Substitutions in an antibody Fv modelled against a Pseudomonas DUF1330 domain-containing protein

The target is a DUF1330 domain-containing protein from Pseudomonas.

Target sequence (residues unprefixed): MKLNVISEAHQPSPVSAVVLDGRVSQPMFGELDVRRLQLSPAVDGQPGVQVTGVKQDLARWAEVQGPTMLVAFQFQAPDASDNADALARYVADREPALTRHGGRVVISAVTERGEQWSFDGFEIIEFPSADTVGQLMQDPDYRNRTAASSAVFGGAFAMAPIQAA

Starting Fv (heavy chain H:, light chain L:, each numbered sequentially): VH: EVQLQESGAELVRPGTSVKMSCKAAGYTFALDFIGWVKQRPGHGLEWIGDIFYFNGAANYNEKFKGKATLTADTSSSTAYMQLSSLTSEDSALYYCARFNPIRFSNLPYWGQGTLVTVSA VL: DIVMTQSPASLSASVGETVTITCRASENIEDDLTWYQQKQGKSPQLLVYNVDRLAEGVPSRFSGSGSGTQFSLKINSLQPEDFGSYYCQHYYNLQMTFGTGTKLEIK

Co-folded model of the target and the binder:
């Protein structure tokens, strides 16, 4: 898949066959100059950065009812061949805490960097309510660093609300 | 770019309470934590605890339970620490610092410190 | 509780010298070790994180090393602005633990 990124400074040409189209609000943590994200099937010559999903349920996007969070991150080594495996291990390790608070993964993916996208991966996660976002952030099984989380979160990190465009 | 502005020095009497503030500037801290650190000459740095701006939930070092009370006002981006039942051992410089335990195991941004002097 | 012990407690050195400060953890802390610099009358500042990663703007004359229970901060070609106190730090089980501190003084 391809990730097309729209920011204050960058308005790319429209893309076709968009499977996820989200408006990004002001970050609640970190720095993120992104106003809109679009995921579409990879087509030769189409703009955007390569996306490799390690967990996804993109049909969920059309059915989201609660707050949805974009989490963007950088690995310590952005081009390491094991980064997708590291994210997959983190997603699995984090899953009990996420499920306990009713969170659902729409997508967890590694990405290439591009002119308008400085991150190595992202997640989009639906929550039942804003209260459950806060409860997860305080859950020791989520907030403590582990070997799995340390393997993924080695660089810049941002969180922002995202909603269907 | 993130700046933390702490309230001014306090001269207080034993047995009273003091409340200090830590105001964030530069951007929103809705999903961020404020940690608090005590520094006395000859005693180095001691962790007091942290508070989550989003919902006001606090986590304390056991040594400071009952001594320190952490609160936050997200609308003004301000965190507070109250110290109760003051003794001379509470005379110290108190820092607030930006803290995000999910992504960092460290404190990249510190306030300038609030000096508390407890004097009879 | 994890105890972080620094050595030496104080150190005198001249500009241009190379110095090494050590931090010993009472238990294995793997690679989760941070260093701070605190200049007189100032707040602590992040210097090195994850053992050997320099914080933004930190000169390359600083370097960190170690693993497990033994860690070092090395300052090559000491400059006048490097004098002050240095603290190691570890985060575990919702608590931050700071080292005992090392004061670096000009000789």
């Amino acid at each position: 898949m391809k990730l097309n990124v729209i920011s204050e400074a960058h308005q790319p040409s429209p893309v076709s066959a968009v499977v996820l189209d989200g408006r990004v609000s002001q970050p609640m943590f970190g720095e993120l100059d992104v106003r809109r994200l679009q995921l579409s099937p990879a087509v030769d010559g189409q703009p955007g950065v390569q996306v490799t999903g390690v967990k996804q349920d993109l049909a969920r996007w059309a059915e989201v009812q609660g707050p949805t969070m974009l989490v963007a991150f950088q690995f310590q080594a952005p081009d390491a061949s094991d980064n997708a495996d590291a994210l997959a291990r983190y997603v699995a390790d984090r899953e009990p805490a996420l499920t306990r608070h009713g969170g659902r993964v729409v997508i967890s993916a590694v990405t290439e960097r591009g002119e308008q996208w400085s991150f190595d991966g992202f997640e989009i996660i639906e929550f039942p309510s804003a209260d459950t976002v806060g409860q997860l952030m305080q859950d020791p099984d989520y907030r403590n660093r582990t070997a799995a989380s340390s393997a993924v979160f080695g660089g810049a990190f941002a969180m922002a609300p995202i909603q269907a465009a | 770019e993130v700046q933390l502005q702490e309230s001014g020095a306090e001269l207080v009497r034993p047995g009273t309470s003091v409340k200090m503030s830590c105001k964030a500037a530069g951007y929103t801290f809705a999903l961020d934590f404020i940690g608090w650190v005590k520094q006395r000459p000859g005693h180095g740095l001691e962790w007091i605890g942290d508070i989550f701006y989003f919902n006001g939930a606090a986590n304390y070092n056991e040594k400071f339970k009952g001594k320190a009370t952490l609160t936050a006002d997200t609308s003004s981006s301000t965190a507070y620490m109250q110290l109760s039942s003051l003794t001379s051992e509470d005379s110290a410089l108190y820092y607030c610092a930006r803290f995000n335990p999910i992504r960092f195991s460290n404190l990249p941004y510190w306030g300038q410190g609030t000096l508390v002097t407890v004097s009879a | 509780d994890i105890v972080m012990t620094q050595s030496p407690a104080s150190l005198s050195a001249s500009v241009g010298e190379t110095v090494t400060i050590t931090c010993r953890a009472s238990e294995n802390i793997e690679d989760d070790l941070t260093w701070y610099q605190q200049k007189q009358g100032k707040s602590p500042q992040l210097l090195v994180y994850n053992v050997d990663r320099l914080a933004e703007g930190v000169p390359s004359r600083f370097s960190g090393s170690g693993s497990g229970t033994q860690f070092s901060l090395k300052i090559n070609s000491l400059q006048p602005e490097d004098f002050g106190s240095y603290y190691c730090q570890h985060y575990y089980n919702l608590q931050m633990t700071f080292g005992t501190g090392t004061k670096l003084e000009i000789k």

All structures and outcomes below are computed predictions, not measurements.

1. When H:F33L and H:F104H are applied, predicted binding weakens sharply. H:Phe33 in CDR-H1 originally lies against Met137, Gln138 and Arg143, whereas H:Phe104 in CDR-H3 only grazes Phe29 and Arg145. The variant cannot be placed reliably; losing the ring at H:33 may matter, but the two substitutions are not separable.

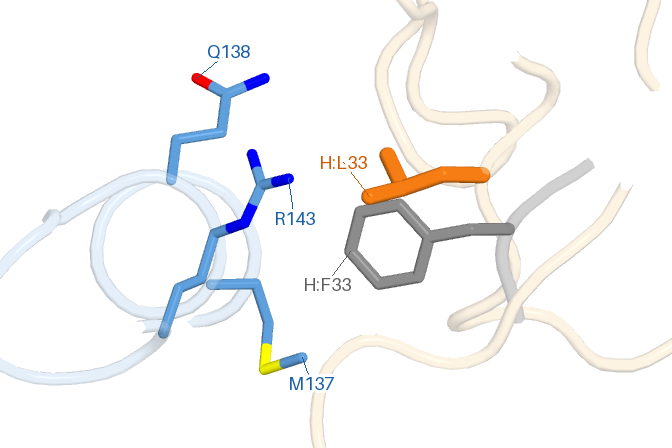
H:F33L beside Met137, Gln138 and Arg143, with the old side chain gray, the new one orange and target residues blue. Dashes in these pictures mark polar contacts in a single prediction; only those that persist from model to model count as bonds in the text.

2. On this prediction, H:Y27L with H:S105K would make binding much weaker. H:Tyr27 in CDR-H1 has no stable contact, and H:Ser105 in CDR-H3 just reaches Arg145. A lysine there might be repelled by the arginine, although the variant's placement is too uncertain to tell.

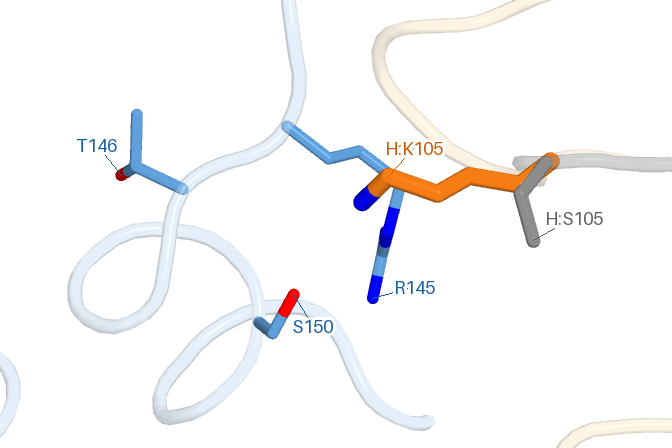
H:S105K near Arg145, Thr146 and Ser150, with the variant overlaid on the earlier pose.

3. What H:F54Y and H:A58W produce in the model is essentially unaltered binding. In CDR-H2, H:Tyr54 keeps Ala130 but trades Met28 and Gly134 for Asp131, while H:Trp58 loses the alanine's faint contact with Gln138. The Fv shifts, and H:Leu31 gives up Met159 and its backbone hydrogen bond to Met28 while gaining Ala130 and Val133. These exchanges appear to cancel, and the starting design is retained.

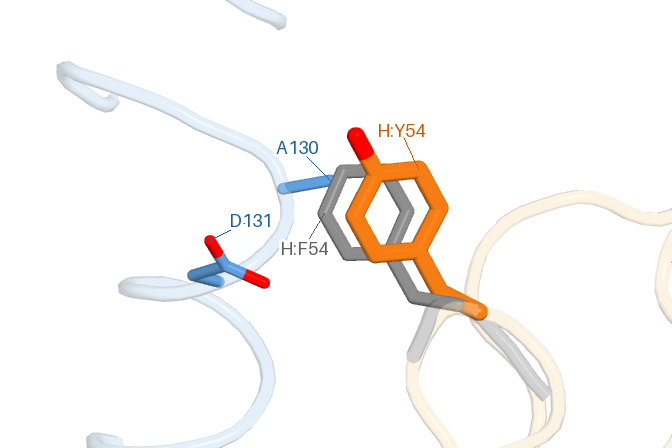
H:F54Y beside Ala130 and Asp131, with the old binder overlaid on the new pose.

4. Predicted binding strength for the H:F29D variant seems far lower than for the best design so far. H:Phe29 in CDR-H1 only brushes Met28, and the variant has no dependable pose. Replacing a large ring with a small charged group may unsettle the loop or suit the nonpolar Met28 and Phe29 poorly.

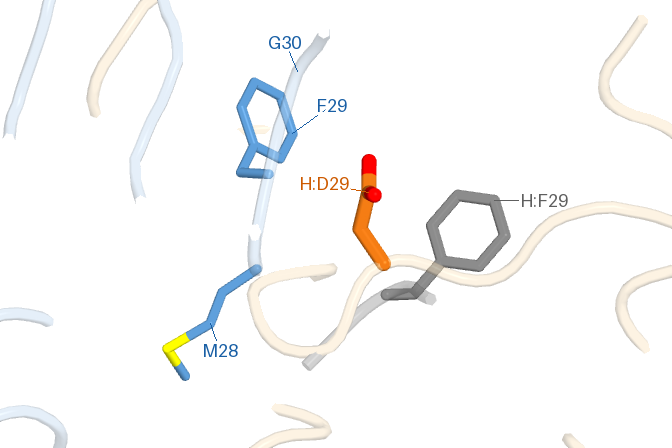
H:F29D near the target's Met28, Phe29 and Gly30.

5. The modelled interaction suffers with H:P101L and L:Y91F. H:Pro101 in CDR-H3 rests on Arg143, and L:Tyr91 in CDR-L3 lightly touches Arg143 and Asn144. No clear arrangement emerges for the variant, so the loss of proline's rigidity and of the tyrosine hydroxyl both remain possible causes.

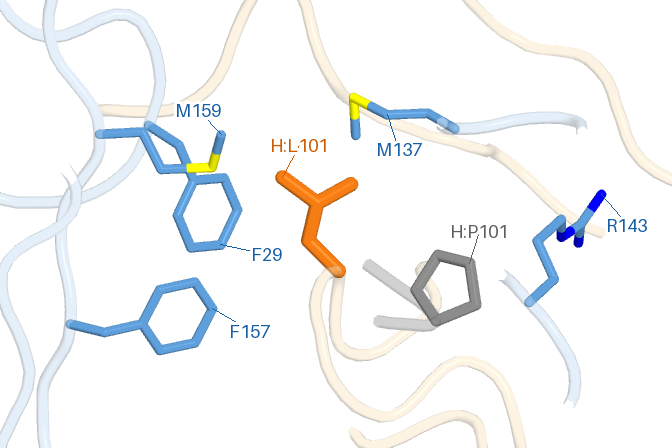
H:P101L among Phe29, Met137, Arg143, Phe157 and Met159.

6. For H:I102Y with L:N93T, the predicted binding outlook is strongly negative. H:Ile102 in CDR-H3 fits against Met137, Tyr142 and Arg143, while L:Asn93 in CDR-L3 skims Asn144. A bulky ring may crowd the isoleucine's site, but the model does not settle on a complex that could show this.

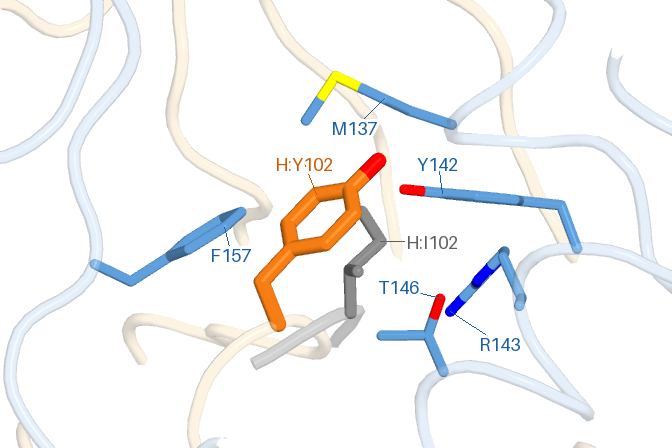
H:I102Y among Met137, Tyr142, Arg143, Thr146 and Phe157.

7. When H:F104L and L:L94G are applied, binding is expected to weaken greatly. Glycine removes the CDR-L3 side chain that lies on Arg143 and may loosen that loop, while leucine replaces a ring with only marginal contacts. The variant's position is unresolved, and neither substitution can be singled out.

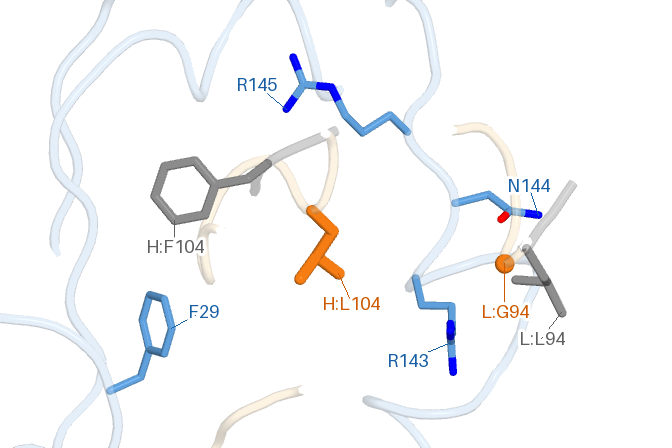
H:F104L and L:L94G near Phe29, Arg143, Asn144 and Arg145, with the variant overlaid on the earlier pose.

8. On this prediction, L:D32I would make binding stronger. L:Asp32 in CDR-L1 has no persistent contact, and the isoleucine only just reaches Arg145. So slight a contact hardly explains the gain, though a nonpolar side chain may be easier to bury than a carboxylate. This variant becomes the best design so far.

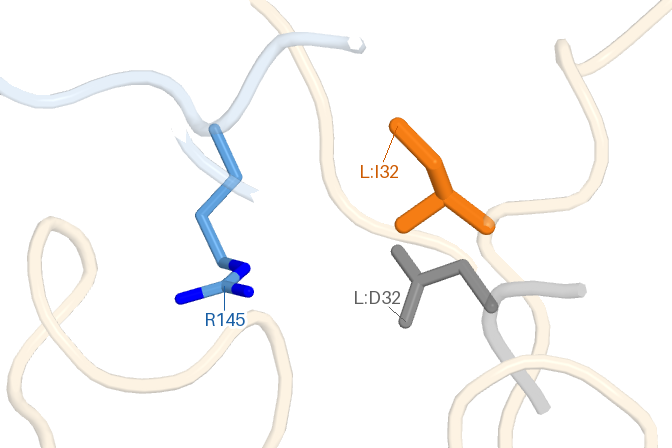
L:D32I beside Arg145.

9. What H:F29Y and H:F52L produce is tighter predicted binding. Where phenylalanine merely brushed Met28, H:Tyr29 lies along Met28, Phe29 and Gly30 and hydrogen-bonds to the Gly30 backbone. In CDR-H2, the smaller H:Leu52 keeps Gln138 but releases Gly134 and Met137, and H:Asn59 gains a hydrogen bond to Gln138. The new polar contacts plausibly outweigh the lost packing, and both substitutions are carried forward.

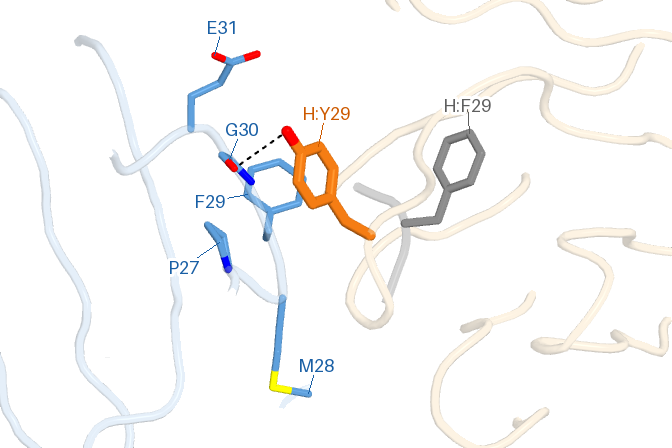
H:F29Y beside the target's Pro27, Met28, Phe29, Gly30 and Glu31.

10. Computed binding strength with H:L52N and H:F54H seems far below that of the best design so far. The original side chains cover Gln138 and the patch formed by Met28, Ala130 and Gly134, respectively. More polar replacements probably suit this surface less well, although the variant yields no trustworthy pose.

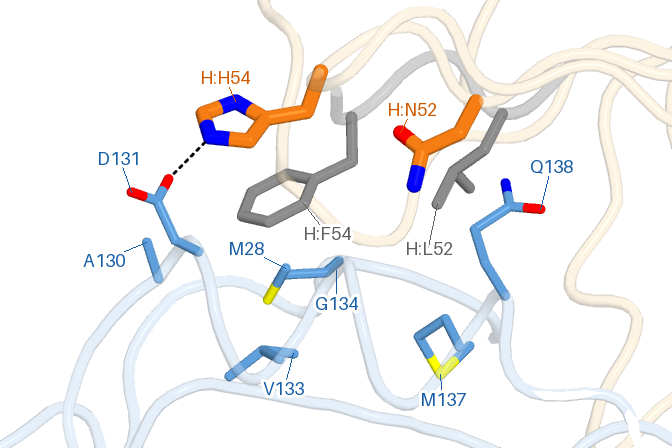
H:F54H and H:L52N near Met28, Ala130, Val133, Gly134, Met137 and Gln138.

11. The predicted interaction suffers severely with H:L52K. The lysine keeps the Gln138 contact and adds a hydrogen bond to the Gly134 backbone, but the Fv moves. H:Leu31 loses its backbone bond to Met28, H:Phe54 leaves Met28 and H:Ala57 leaves Gln138. New packing by H:Phe33 and H:Pro101 apparently cannot compensate, which suggests that H:52 is better left nonpolar.

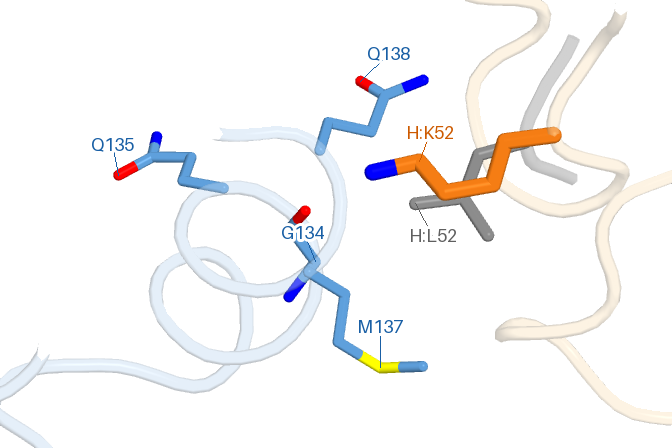
H:L52K beside Gly134, Gln135, Met137 and Gln138.

12. For L:L94Q, the modelled binding outlook is roughly neutral. Glutamine preserves the leucine's packing on Arg143 and exchanges Pro140 for hydrogen bonds to the Gln138 backbone and, through its own backbone, to Asn144. The site thus seems to accept a polar side chain without benefit, and the leucine stays.

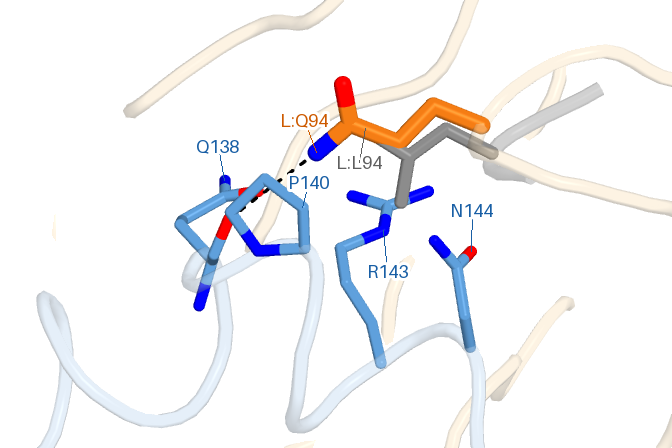
L:L94Q among Gln138, Pro140, Arg143 and Asn144.

13. When H:R103F and L:R53Y are applied, the predicted hold on the target strengthens. In CDR-H3, H:Phe103 forfeits the arginine's hydrogen bond to the Gly155 backbone but keeps its own backbone bond to Arg145, and its packing extends from Phe157 to Phe29, Phe153 and Met159. This hydrophobic cluster is a natural partner for a ring. In CDR-L2, L:Tyr53 settles on Gln76, which the arginine scarcely reached. L:Leu94 loses Pro140, but the pair is kept, with the credit undivided.

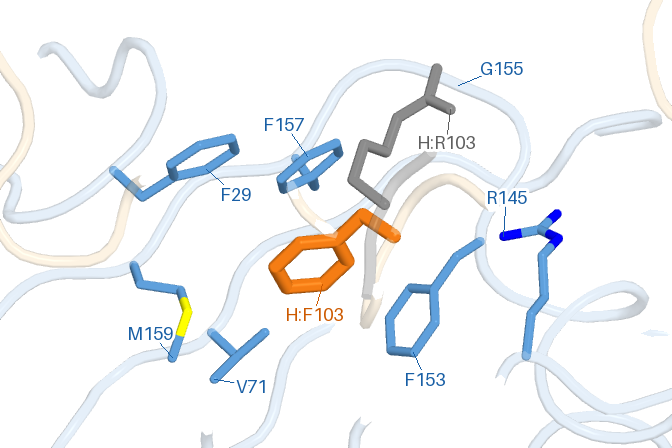
H:R103F among Phe29, Val71, Arg145, Phe153, Gly155, Phe157 and Met159.

14. On this prediction, H:D32Y, H:P101D, H:I102W and L:N93Y together would make binding much weaker. H:Tyr32 adds a hydrogen bond to the Gly30 backbone, and L:Tyr93 adds one to Asp141 while packing on Pro140 and Asn144. However, H:Asp101 exchanges Arg143 for Phe29, and H:Trp102 leaves Tyr142 and Arg143 while gaining Phe157. The bonds from H:Ala30 to Met28 and from H:Asn59 to Gln138 also disappear. Disturbance of CDR-H3 may outweigh the additions, but no single cause is isolated.

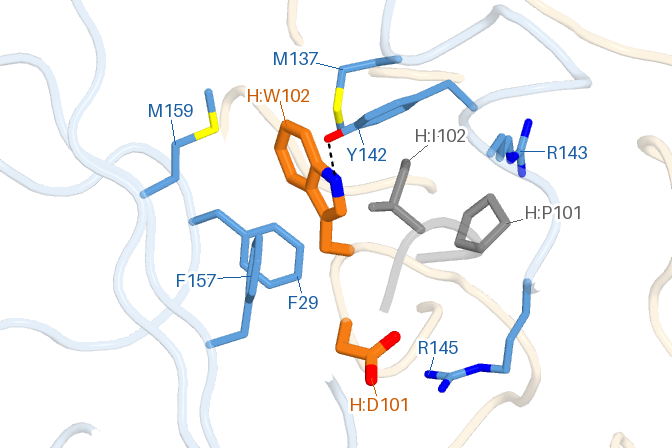
H:I102W and H:P101D among Phe29, Met137, Tyr142, Arg143, Phe157 and Met159.

15. What H:A30L, H:N100D, L:D31E and L:M96Y produce in the model is tighter binding. H:Leu30 retains the backbone bond to Met28 and adds side-chain packing there. H:Asp100 reaches Phe157 as well as Phe29, and the adjacent H:Pro101 moves from Arg143 onto Phe29, Phe157 and Met159. Neither light-chain position has a lasting contact before or after, and H:Leu52 loses Gln138. Fuller coverage of the hydrophobic cluster may explain the gain, and all four substitutions are adopted.

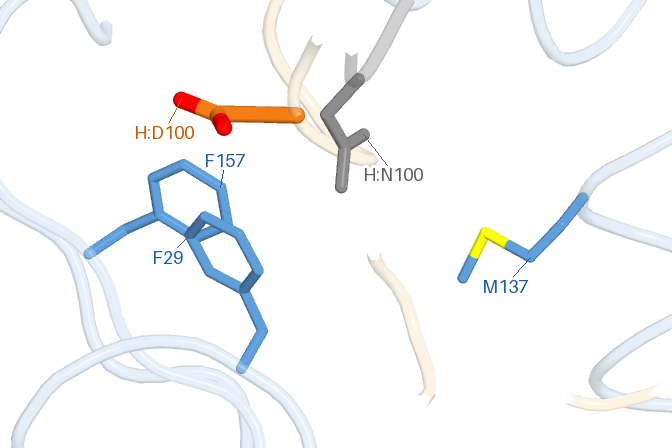
H:N100D beside Phe29, Met137 and Phe157.

16. Predicted binding strength with H:F33Y and L:I32P seems far lower than for the best design so far. H:Tyr33 keeps Met137 and Arg143 and adds a hydrogen bond to the Met137 backbone, but L:Pro32 loses the packing that the isoleucine by now makes on Ala147 and Ala148. Although CDR-H3 gains contacts with Arg145, H:Pro101 leaves Phe157 and Met159, and H:Phe104 leaves Tyr142. The lost nonpolar packing probably dominates, whichever substitution causes it.

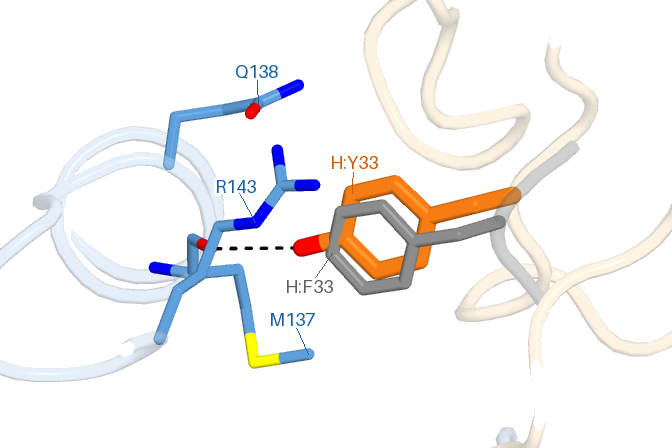
H:F33Y beside Met137, Gln138 and Arg143.

The best design overall is variant 15, which has a confidently modelled interface and is predicted to bind far better than the starting Fv. It carries H:F29Y, H:A30L, H:F52L, H:N100D, H:R103F, L:D31E, L:D32I, L:R53Y and L:M96Y.

Final sequence: VH: EVQLQESGAELVRPGTSVKMSCKAAGYTYLLDFIGWVKQRPGHGLEWIGDILYFNGAANYNEKFKGKATLTADTSSSTAYMQLSSLTSEDSALYYCARFDPIFFSNLPYWGQGTLVTVSA VL: DIVMTQSPASLSASVGETVTITCRASENIEEILTWYQQKQGKSPQLLVYNVDYLAEGVPSRFSGSGSGTQFSLKINSLQPEDFGSYYCQHYYNLQYTFGTGTKLEIK

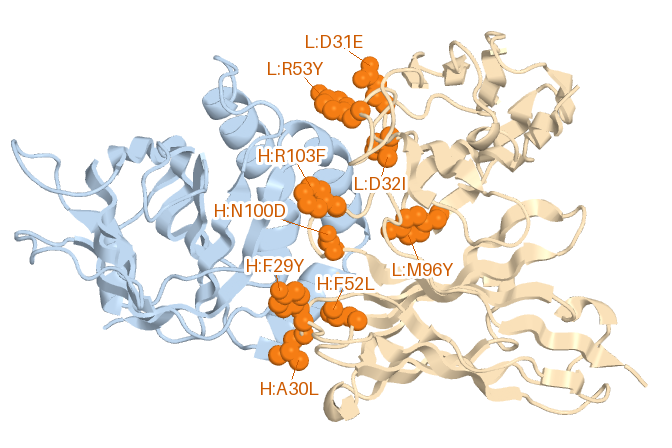
The final complex, with the target pale blue, the binder pale orange and side chains that differ from the start as orange spheres.

For this target, the predictions favor nonpolar coverage of Phe29, Phe153, Phe157 and Met159, supplied by proline at H:101, isoleucine at H:102 and phenylalanine at H:103. The Met28 to Gly30 loop is best engaged by tyrosine at H:29 and leucines at H:30 and H:31, whose backbones hydrogen-bond to Met28. Along the helical face, the preferred design places aromatic rings at H:33, H:54 and H:104, a salt bridge from H:Asp50 to Arg143, and a hydrogen bond from H:Asn59 to Gln138. The light chain contributes isoleucine at L:32 against Ala147 and Ala148, tyrosine at L:53 against Gln76, and either leucine or glutamine at L:94 against Arg143.

The clearest substitutions to avoid are aspartate at H:29 and lysine at H:52. Replacing H:Phe33, H:Pro101, H:Ile102 or H:Phe104 is also disfavored, though only on evidence from combined substitutions. More generally, the predictions favor added hydrogen bonds only where the existing packing and the backbone pairing with Met28 largely survive.